The target is a Rieske domain-containing protein from Sulfolobaceae.

Target sequence: MAPVKKVKLCNISDVNEGDIKGFRIENRSLIVIKVKNKIYVYDALCTHRNCNLARMGILKDNKIVCTCHESEFDIETGKPVNGLARKPLTKYEFVIEDNTISVIIP

Starting nanobody, numbered sequentially along the chain: EVKLVESGGGLVQPGGSLRLSCAASGSLSDFLLVGWYRQTPGKQRDLVADIYATGGAKYGDSVKGRFTISRDNTKNTVYLQMNSLKPEDTAVYYCYGRRAGKPPYWGQGTQVTVSS

The two are predicted to dock like this:
């Protein structure tokens, strides 16, 4: 069995308050969000119809909003809270070491 | 660099109407969401109305039914039609826009004063 991988994304200072920053690693598209000095890492694809939140997402009213069809997700849990999406965003585990954000890929 | 420019503010009597305009110096299509906030002295900015590039619109509770947000793609401009104005609508109105994954862009503001 292959072990889980730890893959570096960026320095914590590369992500500003209120940013959605997109990354592509190992055929995965991810977003990193910083809100109230907390980091959240999700799959970049909106669960309604796979719009890429790095290109079509905004942070508004303490929610992640996919502007393709206005699905809204809770920033802290990724759960859909309004609109057409029915499934939560896939959350990724991550670590911060020496101000570096690294994602844990199963 | 993209700038947002408001116009159409002024002095109006209660019950009157004004139309605000917000023009982007670049392309309006660069914004996923465009709209207005307003601010009275000593208070935080409050949402008035905004409109997604797809046409969906949202209004603050105090203006719902009186204000209408719209866009004119041929003029690269978003409008706010304000009807049945009240003294409580007196504020500086700021245009704002949202690009993907970026903090808001703000205009300089336009004063609206509703007074008899």
């Amino acid at each position: 069995m292959a072990p889980v991988k730890k893959v570096k994304l960026c320095n914590i200072s590369d992500v500003n308050e209120g940013d959605i920053k997109g990354f592509r690693i190992e055929n995965r598209s991810l977003i990193v969000i910083k809100v109230k000095n907390k980091i959240y890492v999700y799959d970049a694809l909106c669960t309604h119809r796979n719009c890429n939140l790095a290109r079509m997402g905004i942070l508004k009213d303490n929610k992640i909003v996919c502007t393709c069809h206005e699905s809204e997700f809770d920033i802290e849990t990724g759960k859909p809270v309004n609109g057409l999406a029915r499934k939560p965003l896939t959350k990724y585990e991550f670590v911060i070491e020496d101000n570096t954000i690294s994602v844990i890929i199963p | 660099e993209v700038k947002l420019v408001e116009s159409g503010g002024g002095l109006v009597q209660p019950g009157g109407s004004l139309r605000l305009s917000c023009a982007a110096s670049g392309s309006l299509s660069d914004f996923l969401l465009v709209g207005w906030y307003r601010q009275t002295p000593g208070k935080q900015r409050d949402l008035v109305a905004d409109i997604y590039a797809t046409g969906g619109a949202k209004y603050g509770d105090s203006v719902k039914g009186r204000f209408t947000i719209s866009r004119d793609n041929t003029k690269n401009t978003v409008y706010l039609q304000m009807n049945s104005l009240k003294p409580e609508d007196t504020a500086v109105y700021y245009c704002y826009g949202r690009r993907a994954g970026k903090p808001p862009y703000w205009g300089q503001g336009t004063q609206v004063t509703v007074s008899s």

All structures and effects on binding described here are computed predictions, not laboratory measurements.

## Mutant 1: R99->L

The R99->L mutant is predicted to bind on par with the starting design. In the binder's CDR3, arginine and leucine alike only graze target I58. Neither the charge nor the greasy replacement appears to matter this far toward the margin, and the starting design remains the current lead.

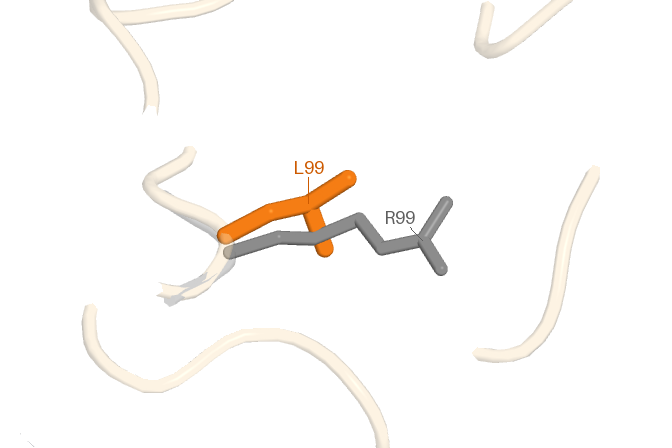
R99->L, with no target residue near enough to draw; close-ups show the old side chain in gray, the new one in orange and target residues in blue. Only one of the repeated predictions is pictured each time, with dashes for its possible hydrogen bonds; the description keeps to bonds found in a majority of the models.

## Mutant 2: L32->Q and G101->S

Introduced together, L32->Q and G101->S are a predicted setback for binding. In the current lead, CDR1 residue L32 rests against target M56 and T67, while G101 in CDR3 forms a backbone hydrogen bond with target G57. The mutant cannot be placed reliably on the target. Either a polar amide on a greasy patch or a side chain crowding the backbone pairing could be responsible, and both mutations are dropped.

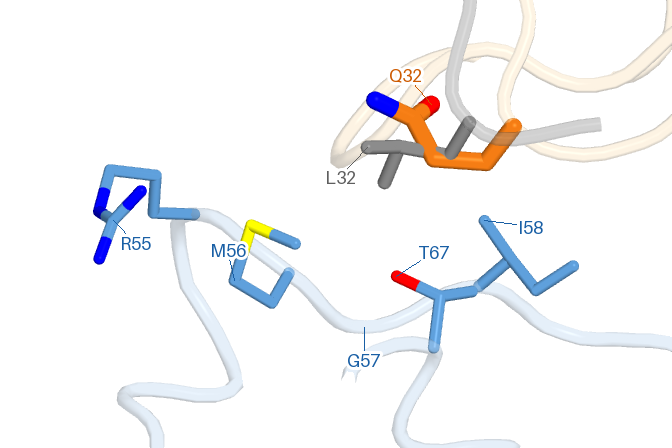
L32->Q beside target M56, I58 and T67.

## Mutant 3: G56->S and P103->T

The binder is altered by G56->S and P103->T, and its predicted grip is thereby tightened. In CDR2, glycine only brushed target E70, whereas serine offers the carboxylate a hydrogen bond. In CDR3, proline skimmed target D19, whereas threonine settles against target G18. Either gain could explain the result. The double mutant becomes the current lead.

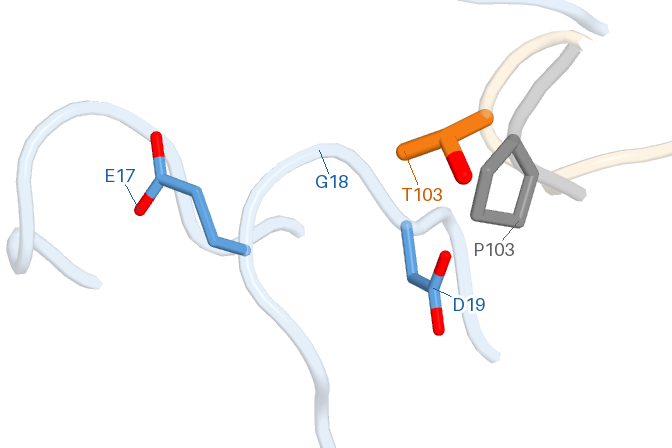
P103->T beside target E17, G18 and D19.

## Mutant 4: S56->W and T103->S

Think of S56->W with T103->S as a large downgrade to predicted binding. Tryptophan puts a bulky ring in place of the hydroxyl that bonded to target E70, and serine lacks the methyl group of the threonine lying against target G18. No dependable binding arrangement emerges, and the two effects cannot be separated. The current lead stands.

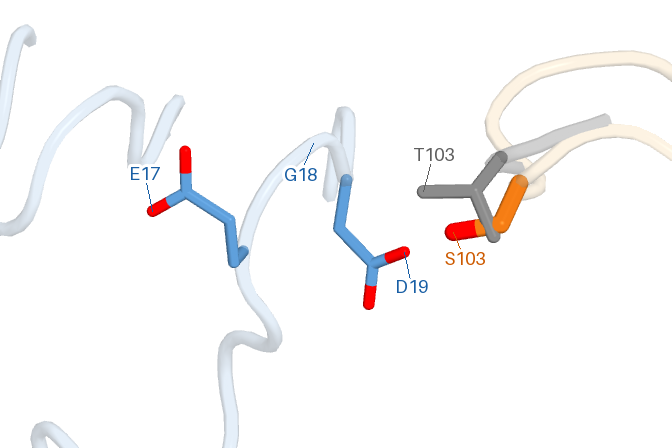
T103->S near target E17, G18 and D19.

## Mutant 5: K58->S

The K58->S mutant is predicted to bind more weakly than the current lead. The binder's K58, in CDR2, forms a salt bridge with target E70, while serine makes no lasting contact. Lysine probably earns its place through both its reach and its positive charge, so it is retained.

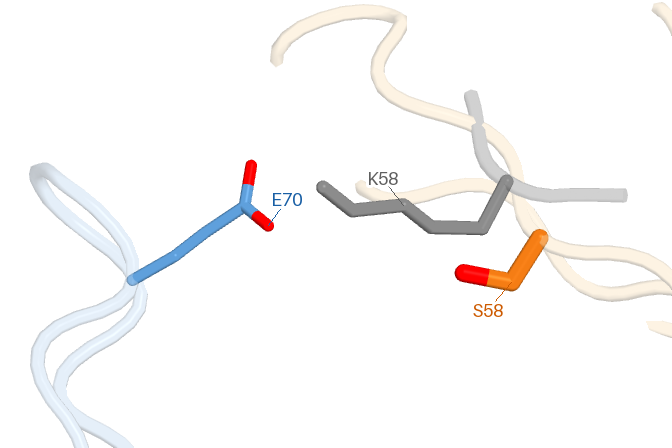
K58->S with target E70.

## Mutant 6: L32->V

Introduced into this binder, L32->V is an expected setback for binding. Leucine spans target M56, I58 and T67, but valine, one carbon shorter, reaches only T67. Binder A100 picks up a contact with target M56, evidently too little to compensate. Hydrophobic character alone seems insufficient without the length to cover the patch, and leucine stays.

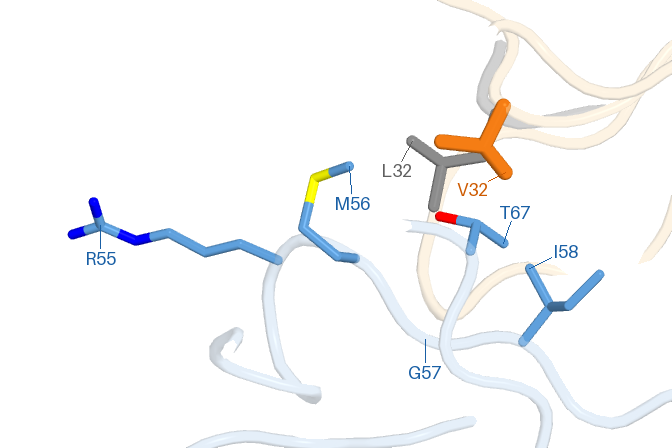
L32->V against target M56, I58 and T67.

## Mutant 7: G101->E

The binder is altered by G101->E, and its modelled grip is greatly loosened. In the current lead, G101 makes backbone hydrogen bonds with both I20 and G57 of the target. With glutamate, the binder finds no convincing placement. Such a close approach between main chains probably leaves little room for a long, charged side chain. Glycine is kept.

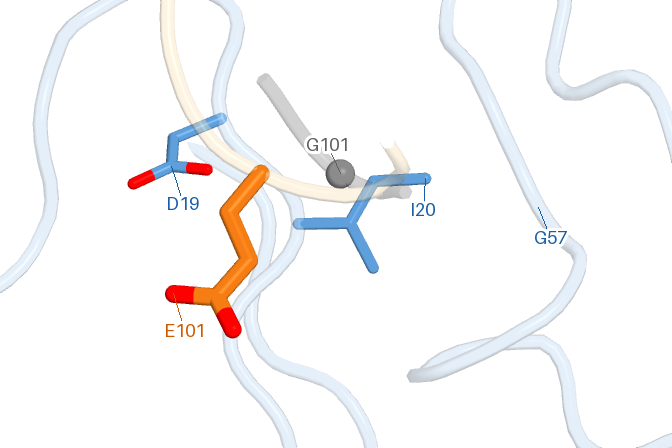
G101->E near target D19, I20 and G57.

## Mutant 8: R98->E and A100->N

Think of R98->E with A100->N as a severe downgrade to expected binding. In CDR3, R98 lies along target I58 and hydrogen-bonds to the backbone of target L59, while A100 touches target R55. The mutant's position on the target is uncertain. Glutamate cannot donate a side-chain hydrogen bond as arginine can, and asparagine adds polar bulk, but either could be the cause. Neither is carried forward.

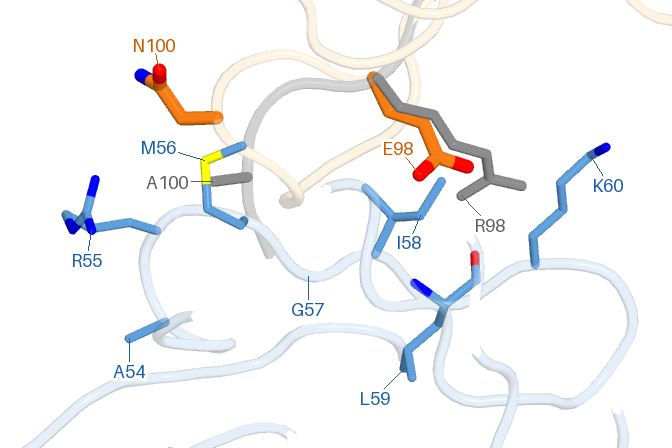
R98->E and A100->N, laid onto the earlier design's pose, beside target R55, I58 and L59.

## Mutant 9: G101->A

The G101->A mutant is expected to show weaker binding than the current lead. Alanine keeps the backbone hydrogen bond with target G57 but exchanges the one with target I20 for simple contact. Binder T103 gains a backbone hydrogen bond to target D19, without recovering the loss. Even a methyl group appears to disturb the fit, so glycine remains.

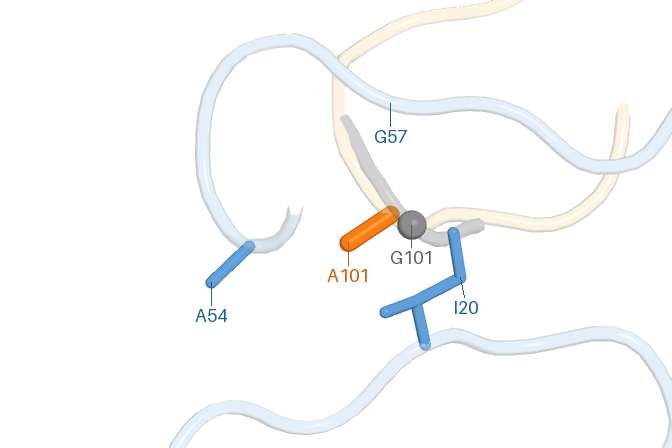
G101->A among target I20, A54 and G57.

## Mutant 10: G101->N

Introduced into this binder, G101->N is a major setback for predicted binding. Where glycine bonded to the backbones of target I20 and G57, asparagine yields no trustworthy complex. Since it is uncharged yet fares like glutamate, size is the likelier problem, which also fits the milder penalty for alanine. The current lead is unchanged.

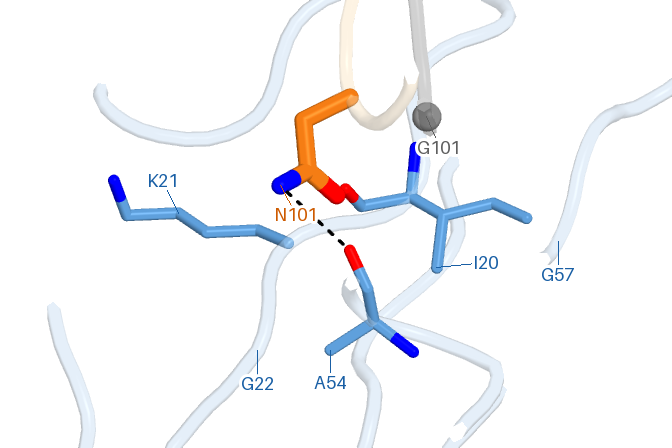
G101->N near target I20, K21, G22 and G57.

## Mutant 11: Y52->R

The binder is altered by Y52->R, and its computed grip is sharply loosened. The CDR2 tyrosine lies against target T67 and E70, and with arginine the binder has no well-defined position. A positive charge might seem suited to E70, but it apparently cannot replace a broad, rigid ring. Tyrosine is retained.

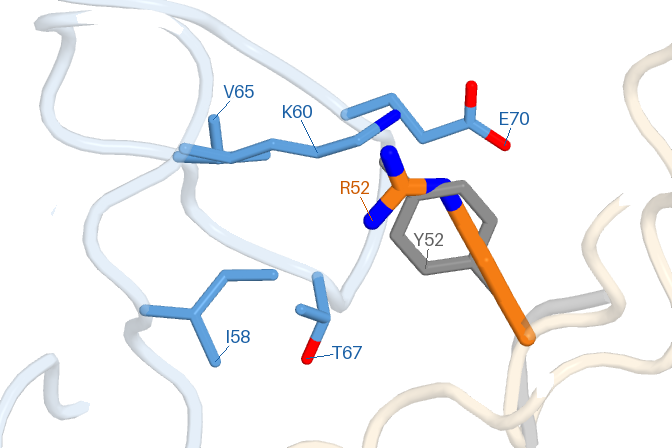
Y52->R, laid onto the earlier design's pose, with target K60, V65, T67 and E70.

## Mutant 12: L32->Y

Think of L32->Y as a steep downgrade to predicted binding. Leucine fits against target M56, I58 and T67, whereas the tyrosine mutant cannot be docked with any certainty. The ring is probably too large for this spot. Together with the valine result, this suggests a narrow size preference, and leucine stays.

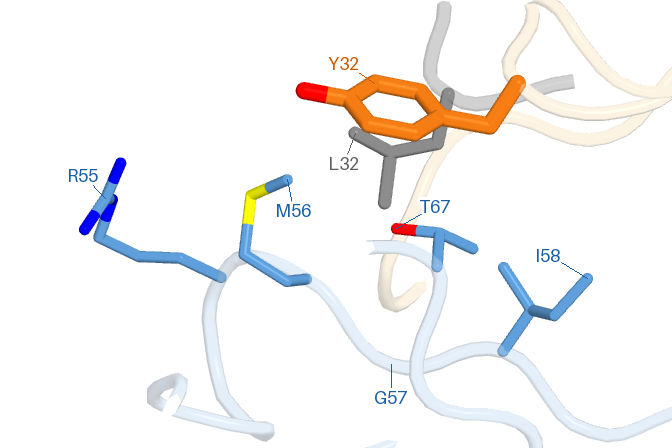
L32->Y beside target M56, I58 and T67.

## Mutant 13: D50->A and T103->A

The mutant carrying D50->A and T103->A is predicted to bind far more weakly than the current lead. CDR2 residue D50 forms a salt bridge with target K60, and T103 rests on target G18. Trimming both to alanine leaves no reliable complex. Loss of the charge pair is a plausible cause, but it is not tested alone. Both mutations are discarded.

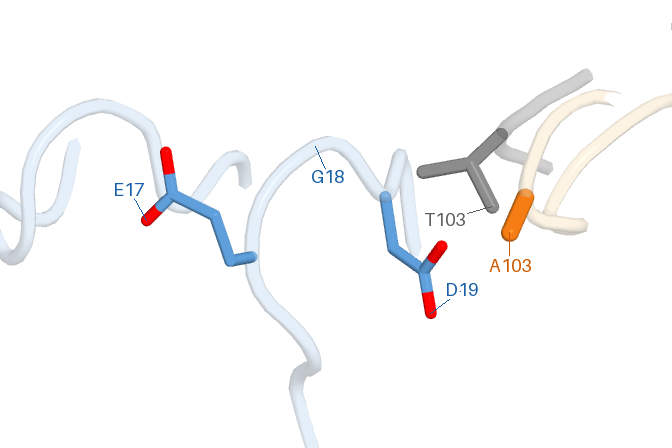
T103->A, laid onto the earlier design's pose, near target E17, G18 and D19.

## Mutant 14: A53->R

Introduced into this binder, A53->R is a predicted improvement for binding. The CDR2 alanine has no consistent contact with the target, and the longer arginine just reaches target M56. So light a touch does not really explain the gain. This mutant becomes the current lead, carrying S56, T103 and R53.

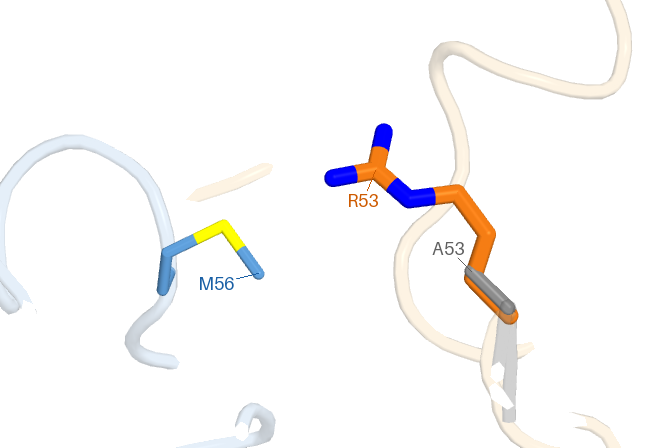
A53->R with target M56.

## Mutant 15: S56->Y

The binder is altered by S56->Y, and its expected grip is much loosened. Tyrosine leans on target E70 without the hydrogen bond that serine made. The neighbors also rearrange: binder T54 now hydrogen-bonds to E70, and binder K58 moves its salt bridge from E70 to target E72. A large ring seems to disrupt this polar cluster, consistent with the earlier tryptophan double mutant. Serine is kept.

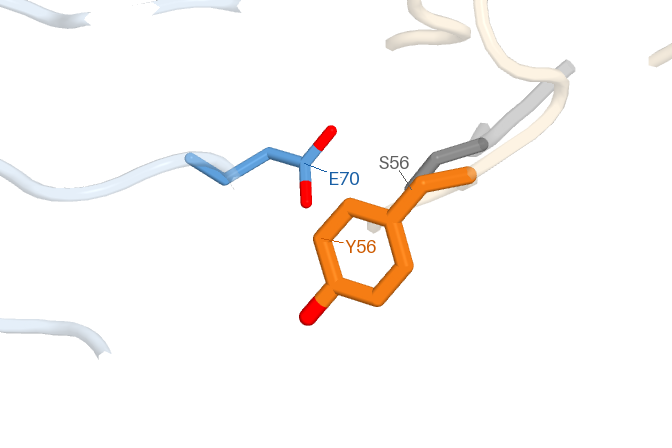
S56->Y next to target E70.

## Mutant 16: L32->Y

Think of L32->Y, now combined with the R53 already in the binder, as another large downgrade to modelled binding. Leucine's contacts with target M56, I58 and T67 again give way to an uncertain placement. The repeat supports the inference that the ring does not fit, and the current lead stands.

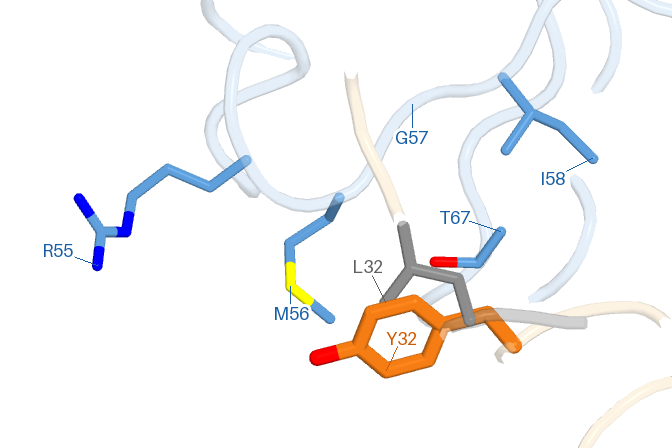
L32->Y in the R53 binder, near target M56, I58 and T67.

## Mutant 17: R98->Q

The R98->Q mutant is expected to show stronger binding than the current lead. Like arginine, glutamine lies along target I58 and hydrogen-bonds to the backbone of target L59, so the contacts alone do not explain the gain. Removing a positive charge near target K60 may help. Unlike the glutamate tried earlier alongside A100->N, glutamine can also still donate a hydrogen bond. This mutant becomes the current lead.

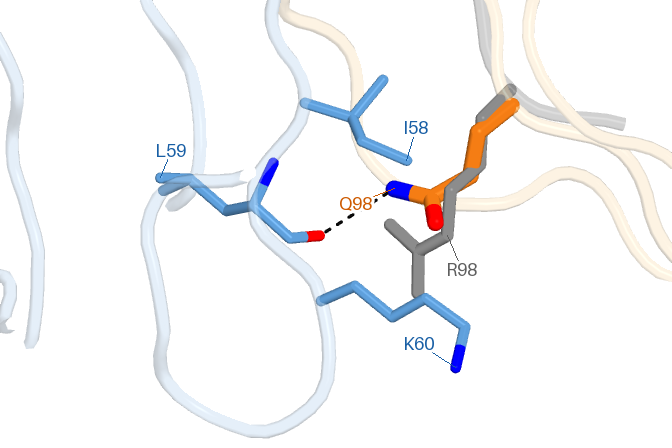
R98->Q alongside target I58, L59 and K60.

## Mutant 18: Y52->I

Introduced into this binder, Y52->I is a heavy setback for predicted binding. Isoleucine still touches target E70 but loses target T67, and an added salt bridge from binder K58 to target E72 does not make up for it. As with arginine, the missing feature is probably the flat ring that spans both residues. Tyrosine stays.

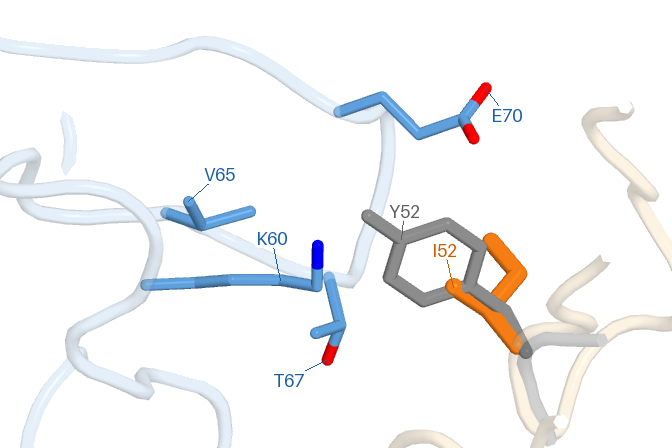
Y52->I with target V65, T67 and E70.

## Mutant 19: R99->L

The binder is altered by R99->L, and its predicted grip stays about as it was. Even beside the new Q98, both side chains make only glancing contact with target I58. The position again appears to contribute little, and the mutation is not adopted.

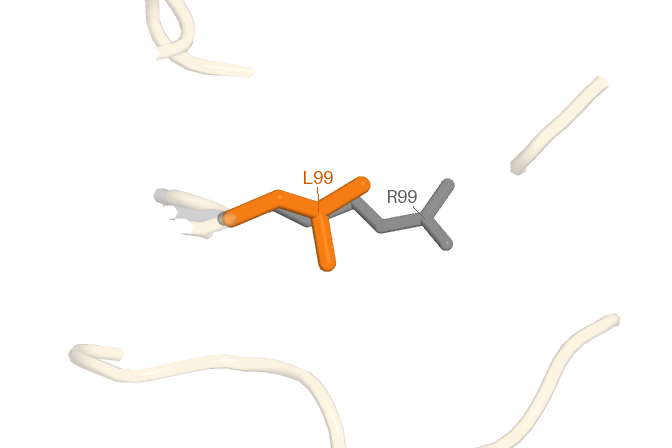
R99->L in the Q98 binder, with no target residue near enough to draw.

## The resulting design

The best design overall is mutant 17, which carries A53->R, G56->S, R98->Q and P103->T. It is predicted to bind far better than the starting nanobody, although its modelled interface is only moderately certain.

Final sequence: EVKLVESGGGLVQPGGSLRLSCAASGSLSDFLLVGWYRQTPGKQRDLVADIYRTGSAKYGDSVKGRFTISRDNTKNTVYLQMNSLKPEDTAVYYCYGQRAGKTPYWGQGTQVTVSS

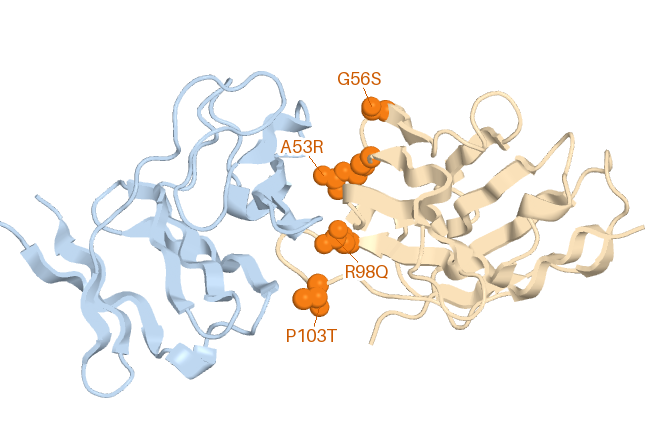
The whole final complex, with the target in pale blue, the binder in pale orange and side chains that differ from the start as orange spheres.

## What this target wants

The predictions favor medium-sized hydrophobic side chains over the target's M56, I58 and T67. Leucine at binder position 32 covers all three, and L33, never mutated here, adds contact with target I58 and K60. Binder position 52 favors tyrosine, lying across target T67 and E70.

Target E70 is best served by lysine at binder position 58 and a small side chain, serine, at 56. Target K60 pairs with binder D50, although that residue was changed only in a double mutant.

In CDR3, the predictions favor glycine at 101 for backbone bonding with target I20 and G57, and neutral glutamine at 98 against target I58 and L59. Binder A100, K102 and T103 meet target R55, D19 and G18, respectively, but their individual contributions are untested. Arginine at binder position 53 is favored for unclear reasons, while 99 accepts arginine or leucine.

The changes to avoid in the binder, by these predictions, are any side chain at 101, aromatic bulk at 32 or 56, a shortened side chain at 32 or 58, and loss of the ring at 52.